The starting design was a 68-residue, three-helix minibinder against chorismate mutase from Vibrionaceae.

Target sequence: MNDAVVVRELKPYRDKLDEINEQIVALLASRMDICRTIANVKSRENIPMMQKDRVEFTLNKMKSLSVDYQLNPSYIGDIFERIIHETCEEELVIIKALSEEKEK

Starting binder: NKPLSPEQEEILREAIRAIAELQEKLRSGAPKKEINRLVDEISRLLREAWASGNSNLVTQIMAEMGAQ

Predicted complex (target, then binder):
């Protein structure tokens, strides 16, 4: 079996993986934009920026959903933990930016 | 959930205190310098928690922040 056969038999699946990976990045970007919007709504409506227990709700829900898709809940939990960590950092950035804006 | 080491418990206590203080400063309209100091402190503590590898510690700090 030569390299040309391996490439031919794998290429359609590698192309599909590439497409899926791009969709994942686009969804993560959309998720972050929504999180930014939520932070700005909280500021505009005087809703506390720090609201306990929302993170645990999301993590538990995604782990439960993973079972429905026959994925390891620990794997999905680790992924969403990293995703939420990034949104926590972005929320802190937004809080700084809003405090600078108010002191113009 | 893995139990926290004494060092990790200190990180959690510092984070809870800093988050509560930030919430109060935001509510009271504190100067940007005070807000920025607390934001930087919380960011550092969250990075330390992440570096520890203890998911329990990271999740508890993120839960206190409630980002979403």
């Amino acid at each position: 079996m030569n390299d040309a056969v391996v490439v031919r038999e794998l290429k359609p699946y590698r192309d599909k993986l590439d497409e899926i990976n791009e969709q994942i990045v686009a969804l993560l970007a959309s998720r972050m934009d929504i999180c930014r919007t939520i932070a700005n709504v909280k500021s505009r409506e005087n809703i506390p920026m720090m609201q306990k227990d929302r993170v645990e709700f999301t993590l538990n829900k995604m782990k439960s959903l993973s079972v429905d898709y026959q994925l390891n809940p620990s794997y999905i939990g680790d992924i969403f933990e990293r995703i939420i960590h990034e949104t926590c950092e972005e929320e802190l950035v937004i809080i700084k930016a809003l405090s600078e804006e108010k002191e113009k | 959930n893995k139990p926290l080491s004494p060092e990790q418990e200190e990180i959690l206590r510092e984070a809870i205190r800093a988050i509560a203080e930030l919430q109060e400063k935001l509510r009271s309209g504190a100067p940007k310098k005070e807000i920025n100091r607390l934001v930087d402190e919380i960011s550092r503590l969250l990075r330390e928690a992440w570096a520890s590898g203890n998911s329990n510690l990271v999740t508890q700090i993120m839960a206190e922040m409630g980002a979403q």

Binder helix 1 rested against the target's Met49 and Met50, while helix 2 ran along the target helix spanning Glu81 to Glu103. Helix 3 lay across target Glu81, Ile84 and Cys88, and the tail reached target Arg31. All structures and binding outcomes here were computed, and none was measured in an assay.

## Round 1: L22F + I42M

After L22F + I42M, the binder was predicted to bind far more loosely. Binder Leu22 in helix 1 had grazed target Met50 and Ile95, and Ile42 in helix 2 had rested on target Leu92. The variant had no reliable pose, so crowding by either replacement remained a guess.

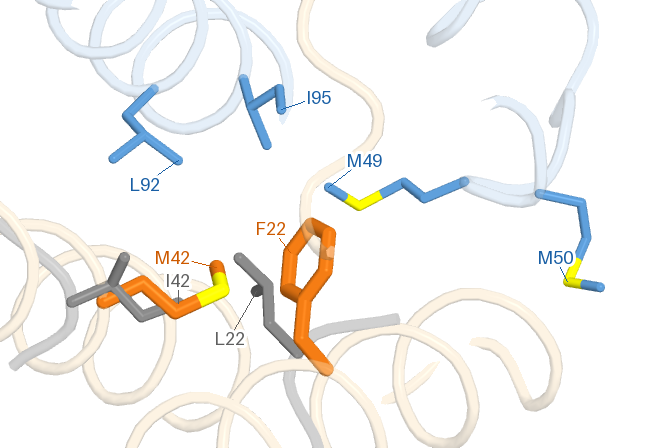
L22F + I42M near target Met49, Met50, Leu92 and Ile95, with old side chains gray, new ones orange and target residues blue. In every panel, a dashed line is a polar contact in that particular model; the text follows the consensus of the predictions, so the two can differ.

## Round 2: T59I

T59I gave a predicted interface better than the incumbent's. In helix 3, threonine's hydrogen bond to target Glu81 gave way to isoleucine packing against target Leu59 and Glu81. Covering the leucine was probably worth more than the polar bond, and the substitution was kept.

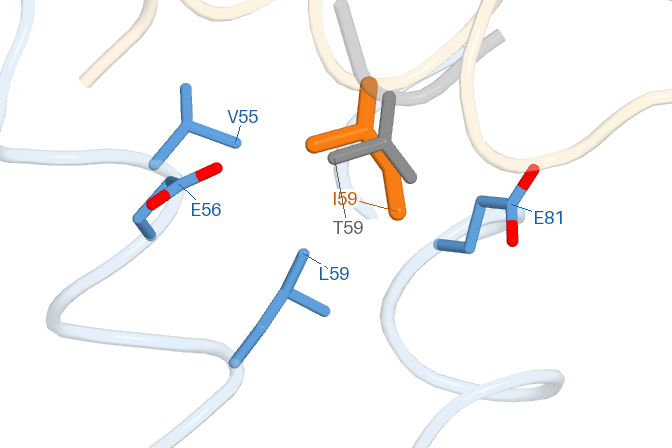
T59I with target Val55, Glu56, Leu59 and Glu81.

## Round 3: V39I

V39I weakened the modelled interaction. Both side chains at this helix 2 position touched target Leu92, Ile95 and Lys96, but binder Leu22 lost its contact with target Ile95. The extra carbon may have wedged the surfaces apart.

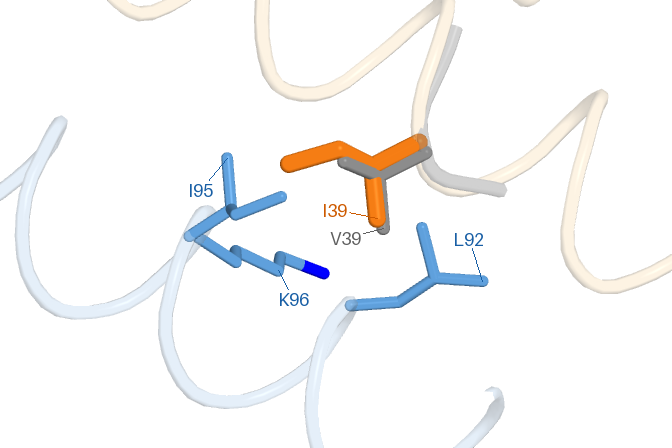
V39I with target Leu92, Ile95 and Lys96.

## Round 4: I59T + G66A

For predicted binding, I59T + G66A was detrimental. The pair removed the new isoleucine and the tail glycine, whose backbone had hydrogen-bonded to target Lys42, and left no dependable pose. Since the starting design had docked with Thr59, the tail may have needed glycine's flexibility.

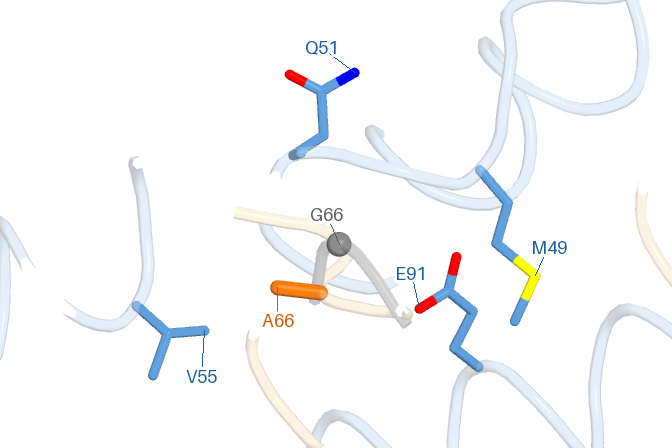
G66A with target Met49, Gln51, Val55 and Glu91.

## Round 5: Q68F

There was reason to expect that Q68F left binding about the same. The terminal glutamine had hydrogen-bonded to target Arg31 and Thr58 and touched Ile84. Phenylalanine held target Arg31 through its backbone and lay against Cys35 and Ile38, apparently an even trade. The incumbent stayed.

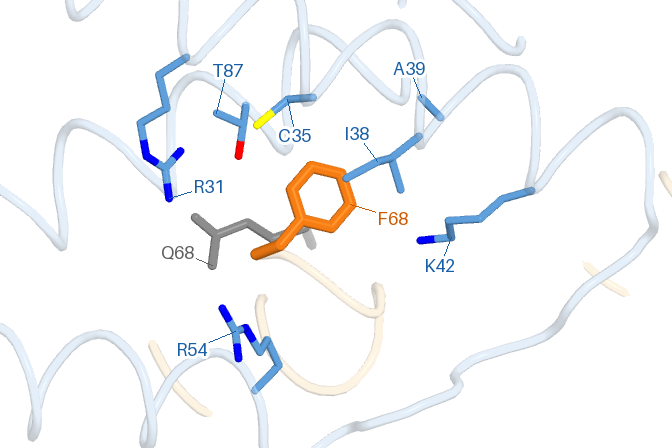
Q68F with target Arg31, Cys35, Ile38 and Lys42.

## Round 6: P31H + K32N

After P31H + K32N, the binder was predicted to bind much as before, and the pair was not kept. Proline in the binder's loop had only brushed target Glu103, and histidine found no steady partner. Asparagine, opening helix 2, retained lysine's packing on target Ser99, Glu100 and Glu103. Its backbone bond to Glu103 disappeared, as did binder Asn36's bond to target Ser99, at little apparent net cost.

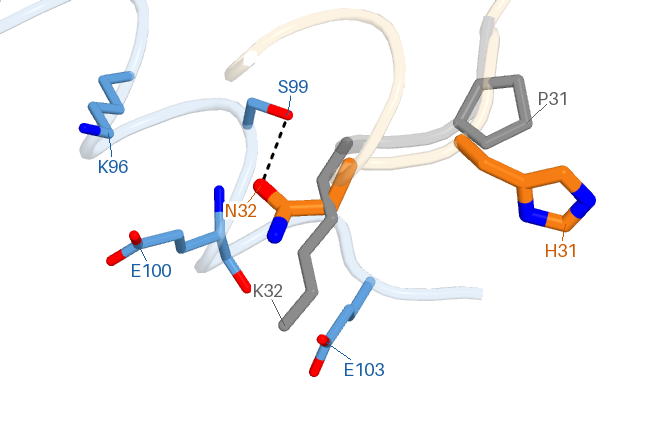
P31H + K32N with target Lys96, Ser99, Glu100 and Glu103.

## Round 7: V39A

With V39A, the computed interface improved on the incumbent's. Alanine still touched target Leu92 and Lys96 but no longer reached Ile95. Together with the isoleucine result, this suggested a tight spot where less bulk let the helices settle together. Ala39 was carried forward.

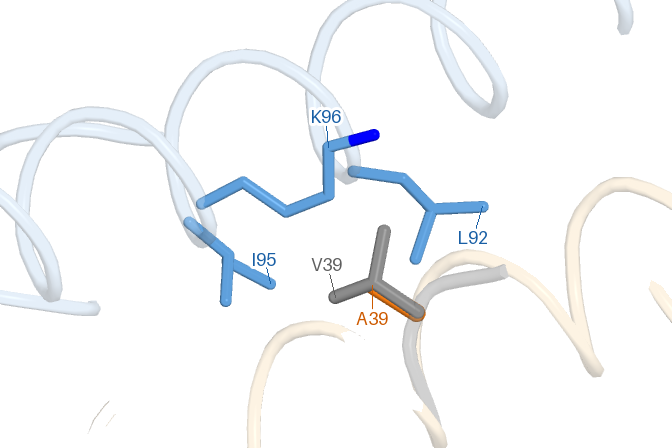
V39A with target Leu92, Ile95 and Lys96.

## Round 8: K32E + N36R + S55M

K32E + N36R + S55M weakened the predicted interaction. Binder Glu32 gave up a salt bridge to target Glu100 and put negative charge beside Glu103. Binder Arg36 lost asparagine's hydrogen bonds to target Ser99 and Glu100, and Met55 in helix 3 replaced a hydrogen bond to target Glu81 with packing alone. Any of these could have contributed.

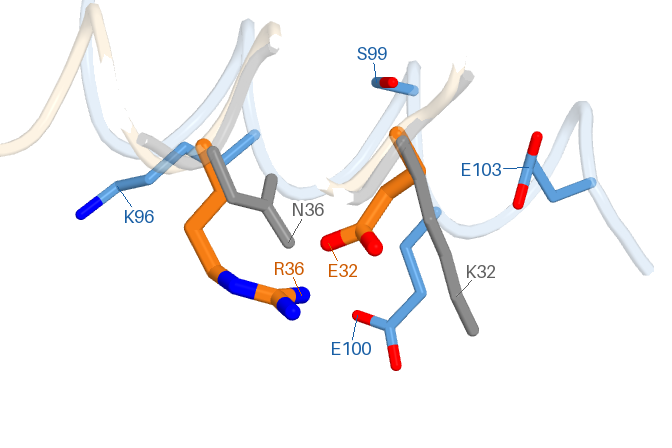
K32E + N36R with target Lys96, Ser99, Glu100 and Glu103.

## Round 9: I35T + A67M

I35T + A67M was strongly detrimental to modelled binding. Binder Ile35 in helix 2 had rested on target Ser99, while the tail's Ala67 lightly touched a cluster including target Val55, Ile84, Thr87 and Cys88. Methionine may not have fitted there, but without a credible pose or separate tests the cause stayed open.

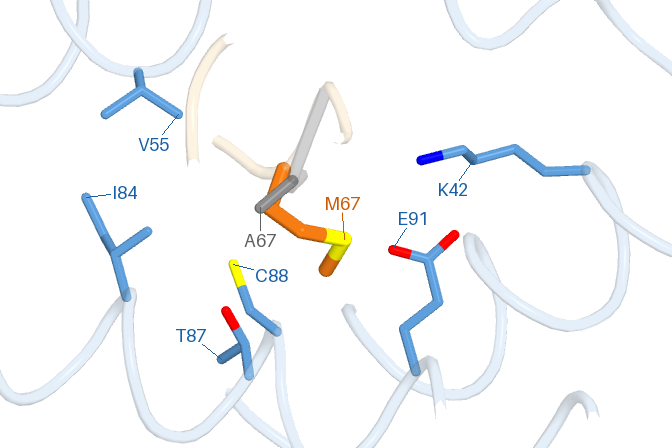
A67M with target Val55, Ile84, Thr87, Cys88 and Glu91.

## Round 10: M65Y

M65Y was expected to make binding weaker. At the end of helix 3, tyrosine kept methionine's contacts with target Cys88 and Leu92, exchanged Met49 for Met50 and added Glu91. The longer list of neighbours did not explain the loss, though a flexible chain may have suited this largely nonpolar patch better than a rigid ring.

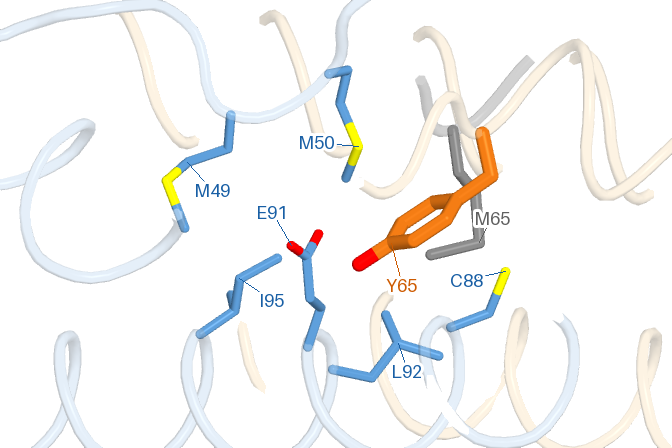
M65Y with target Met49, Met50, Cys88, Glu91 and Leu92.

## Round 11: I59H

After I59H, the binder was predicted to bind more loosely. Histidine still touched target Leu59 and hydrogen-bonded to Glu56, but left Glu81, and binder Gly66 lost its bond to target Lys42. As with threonine, a polar bond seemed a poor substitute for isoleucine's nonpolar surface.

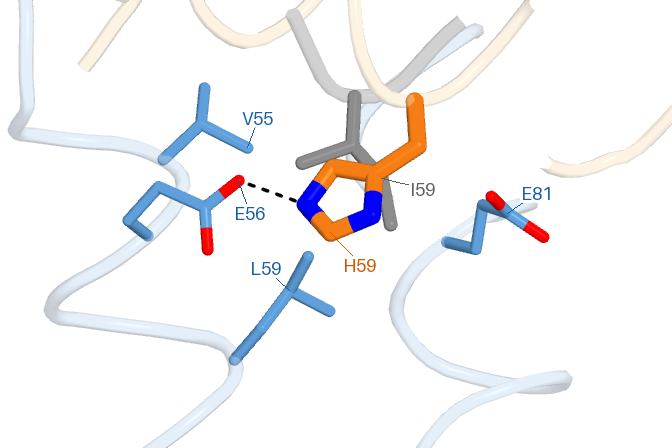
I59H with target Val55, Glu56, Leu59 and Glu81.

## Round 12: V58T

V58T produced a better predicted interface and became the incumbent. This helix 3 position packed against target Glu81 before and after, and a hydroxyl plausibly suited that carboxylate better than a methyl. Elsewhere, binder Gln23 reached target Pro48, and binder Leu46 gained a backbone hydrogen bond to target His85.

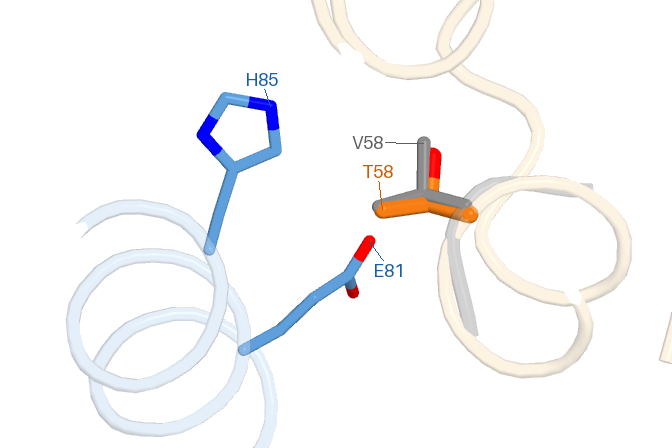
V58T with target Glu81 and His85.

## Round 13: K32S + E48L

K32S + E48L strengthened the computed interaction and was kept. Binder Ser32 surrendered the salt bridge to target Glu100 but retained the packing and backbone bond, adding a side-chain hydrogen bond to target Glu103. Binder position 48 in helix 2 had no lasting target contact as either residue. Serine was the more obvious explanation, although an indirect effect of leucine could not be excluded.

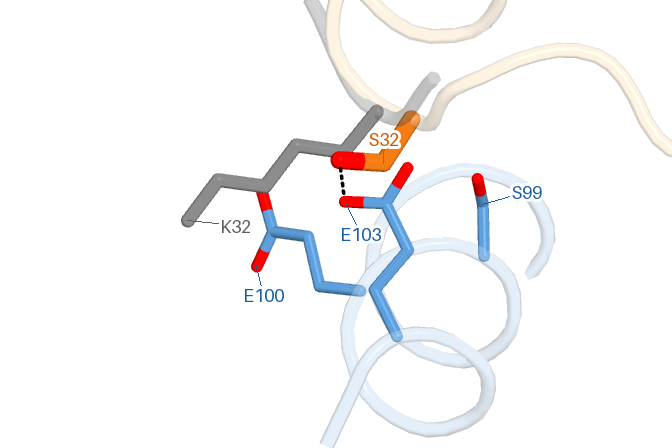
K32S with target Ser99, Glu100 and Glu103.

## Round 14: S32L + T58D

For predicted binding, S32L + T58D was detrimental. Binder Leu32 kept the packing but lost serine's side-chain bond to target Glu103, and binder Asn36 let go of target Glu100. Binder Asp58 brought negative charge close to target Glu81. Lost hydrogen bonds and repulsion were both plausible causes.

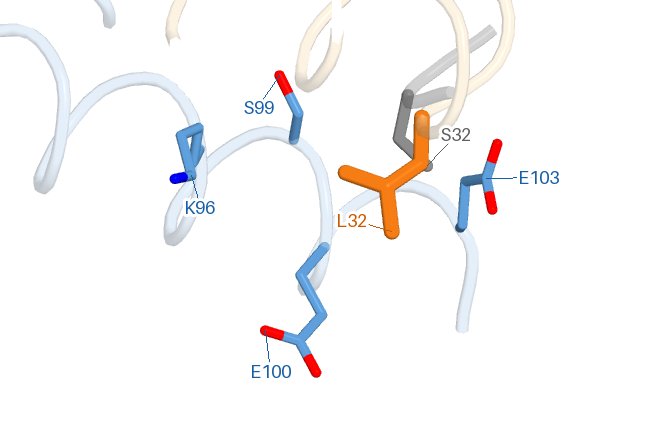
S32L with target Lys96, Ser99, Glu100 and Glu103.

## Round 15: I59T

I59T was expected to weaken binding. Threonine only skimmed target Leu59 and Glu81, where isoleucine had packed, and binder Leu46 lost its bond to target His85. Made alone, this reversal supported the value of nonpolar bulk here.

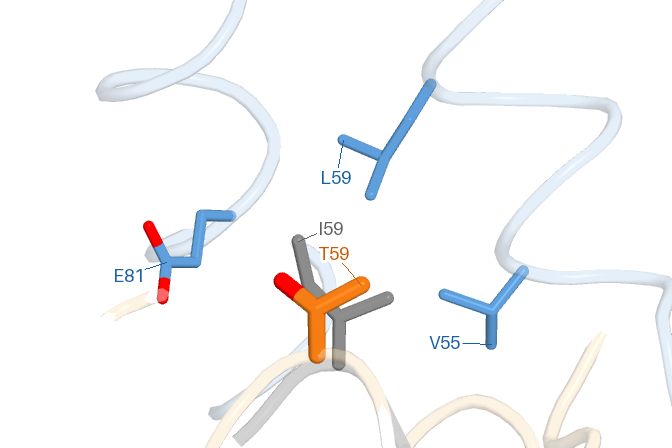
I59T with target Val55, Leu59 and Glu81.

## Round 16: L22I + W50Q + M62Y

After L22I + W50Q + M62Y, the binder was predicted to bind more tightly, and all three were retained. Binder Ile22 packed on target Met50, where leucine had only grazed Leu92 and Ile95, and binder Ile19 and Gln23 also engaged that methionine. Binder Gln50 in helix 2 kept target His85 but lost tryptophan's contacts with Glu81 and Arg82. In helix 3, Tyr62 preserved methionine's packing on target Val55, Ile84, His85 and Cys88, reached Glu81 and hydrogen-bonded to His85. The smaller glutamine may have made room for the ring, but no substitution could be credited alone.

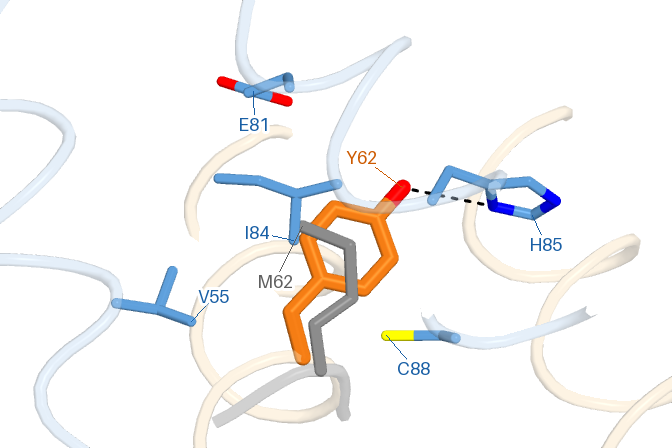
M62Y with target Val55, Glu81, Ile84, His85 and Cys88.

## Round 17: S43D + L46R + A67R

With S43D + L46R + A67R, the predicted interface was far worse than the incumbent's, and no trustworthy pose emerged. In helix 2, Ser43 had hydrogen-bonded to target Glu89, and Leu46 had packed on Cys88 and Glu89. Binder Ala67 had nestled against target Thr87, Cys88 and Glu91. Aspartate could have repelled Glu89, and either arginine could have been too large.

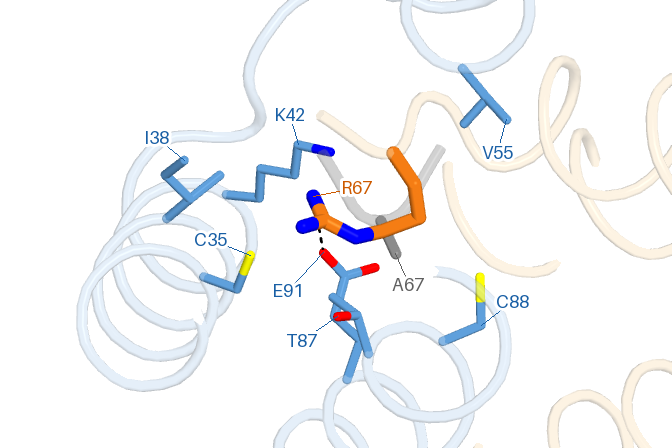
A67R with target Val55, Thr87, Cys88 and Glu91.

## The final design and the target's preferences

The best design came from round 16 and carried L22I + K32S + V39A + E48L + W50Q + V58T + T59I + M62Y. It was predicted to bind far better than the start, with a confidently modelled interface.

Final binder: NKPLSPEQEEILREAIRAIAEIQEKLRSGAPSKEINRLADEISRLLRLAQASGNSNLTIQIYAEMGAQ

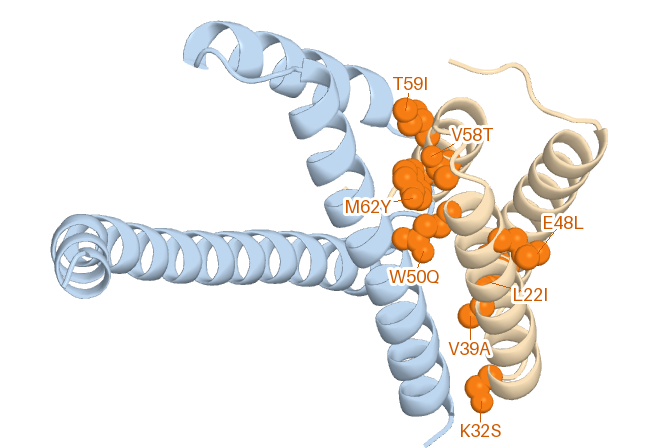
The whole final complex, with the target pale blue, the binder pale orange and side chains that differ from the start as orange spheres.

The predictions favored a nonpolar core with closely matched side chains. The clearest preferences, from single substitutions, were for binder Ile59 against target Leu59, a small Ala39 against target Leu92 and Lys96, Met65 over target Cys88 and Leu92, and Thr58 beside target Glu81, which it hydrogen-bonded in the final model. Binder Ile22 on target Met50 and Tyr62 at target His85 were supported only as part of a group.

Around that core, the favored design met the target's glutamates with neutral hydrogen-bonding groups: binder Ser32 at Glu103, Asn36 at Glu100, Ser43 at Glu89 and Ser55 at Glu81. Binder Asp40 and Glu64 paired with target Lys96 and Lys52, respectively, while position 68 accepted either glutamine or phenylalanine.

The predictions argued against bulk at binder position 39, a polar residue at 59 and tyrosine at 65. Less directly, since these changes came in combinations, they also disfavored acidic residues facing the target's glutamates and anything larger than Gly66 and Ala67 in the tail.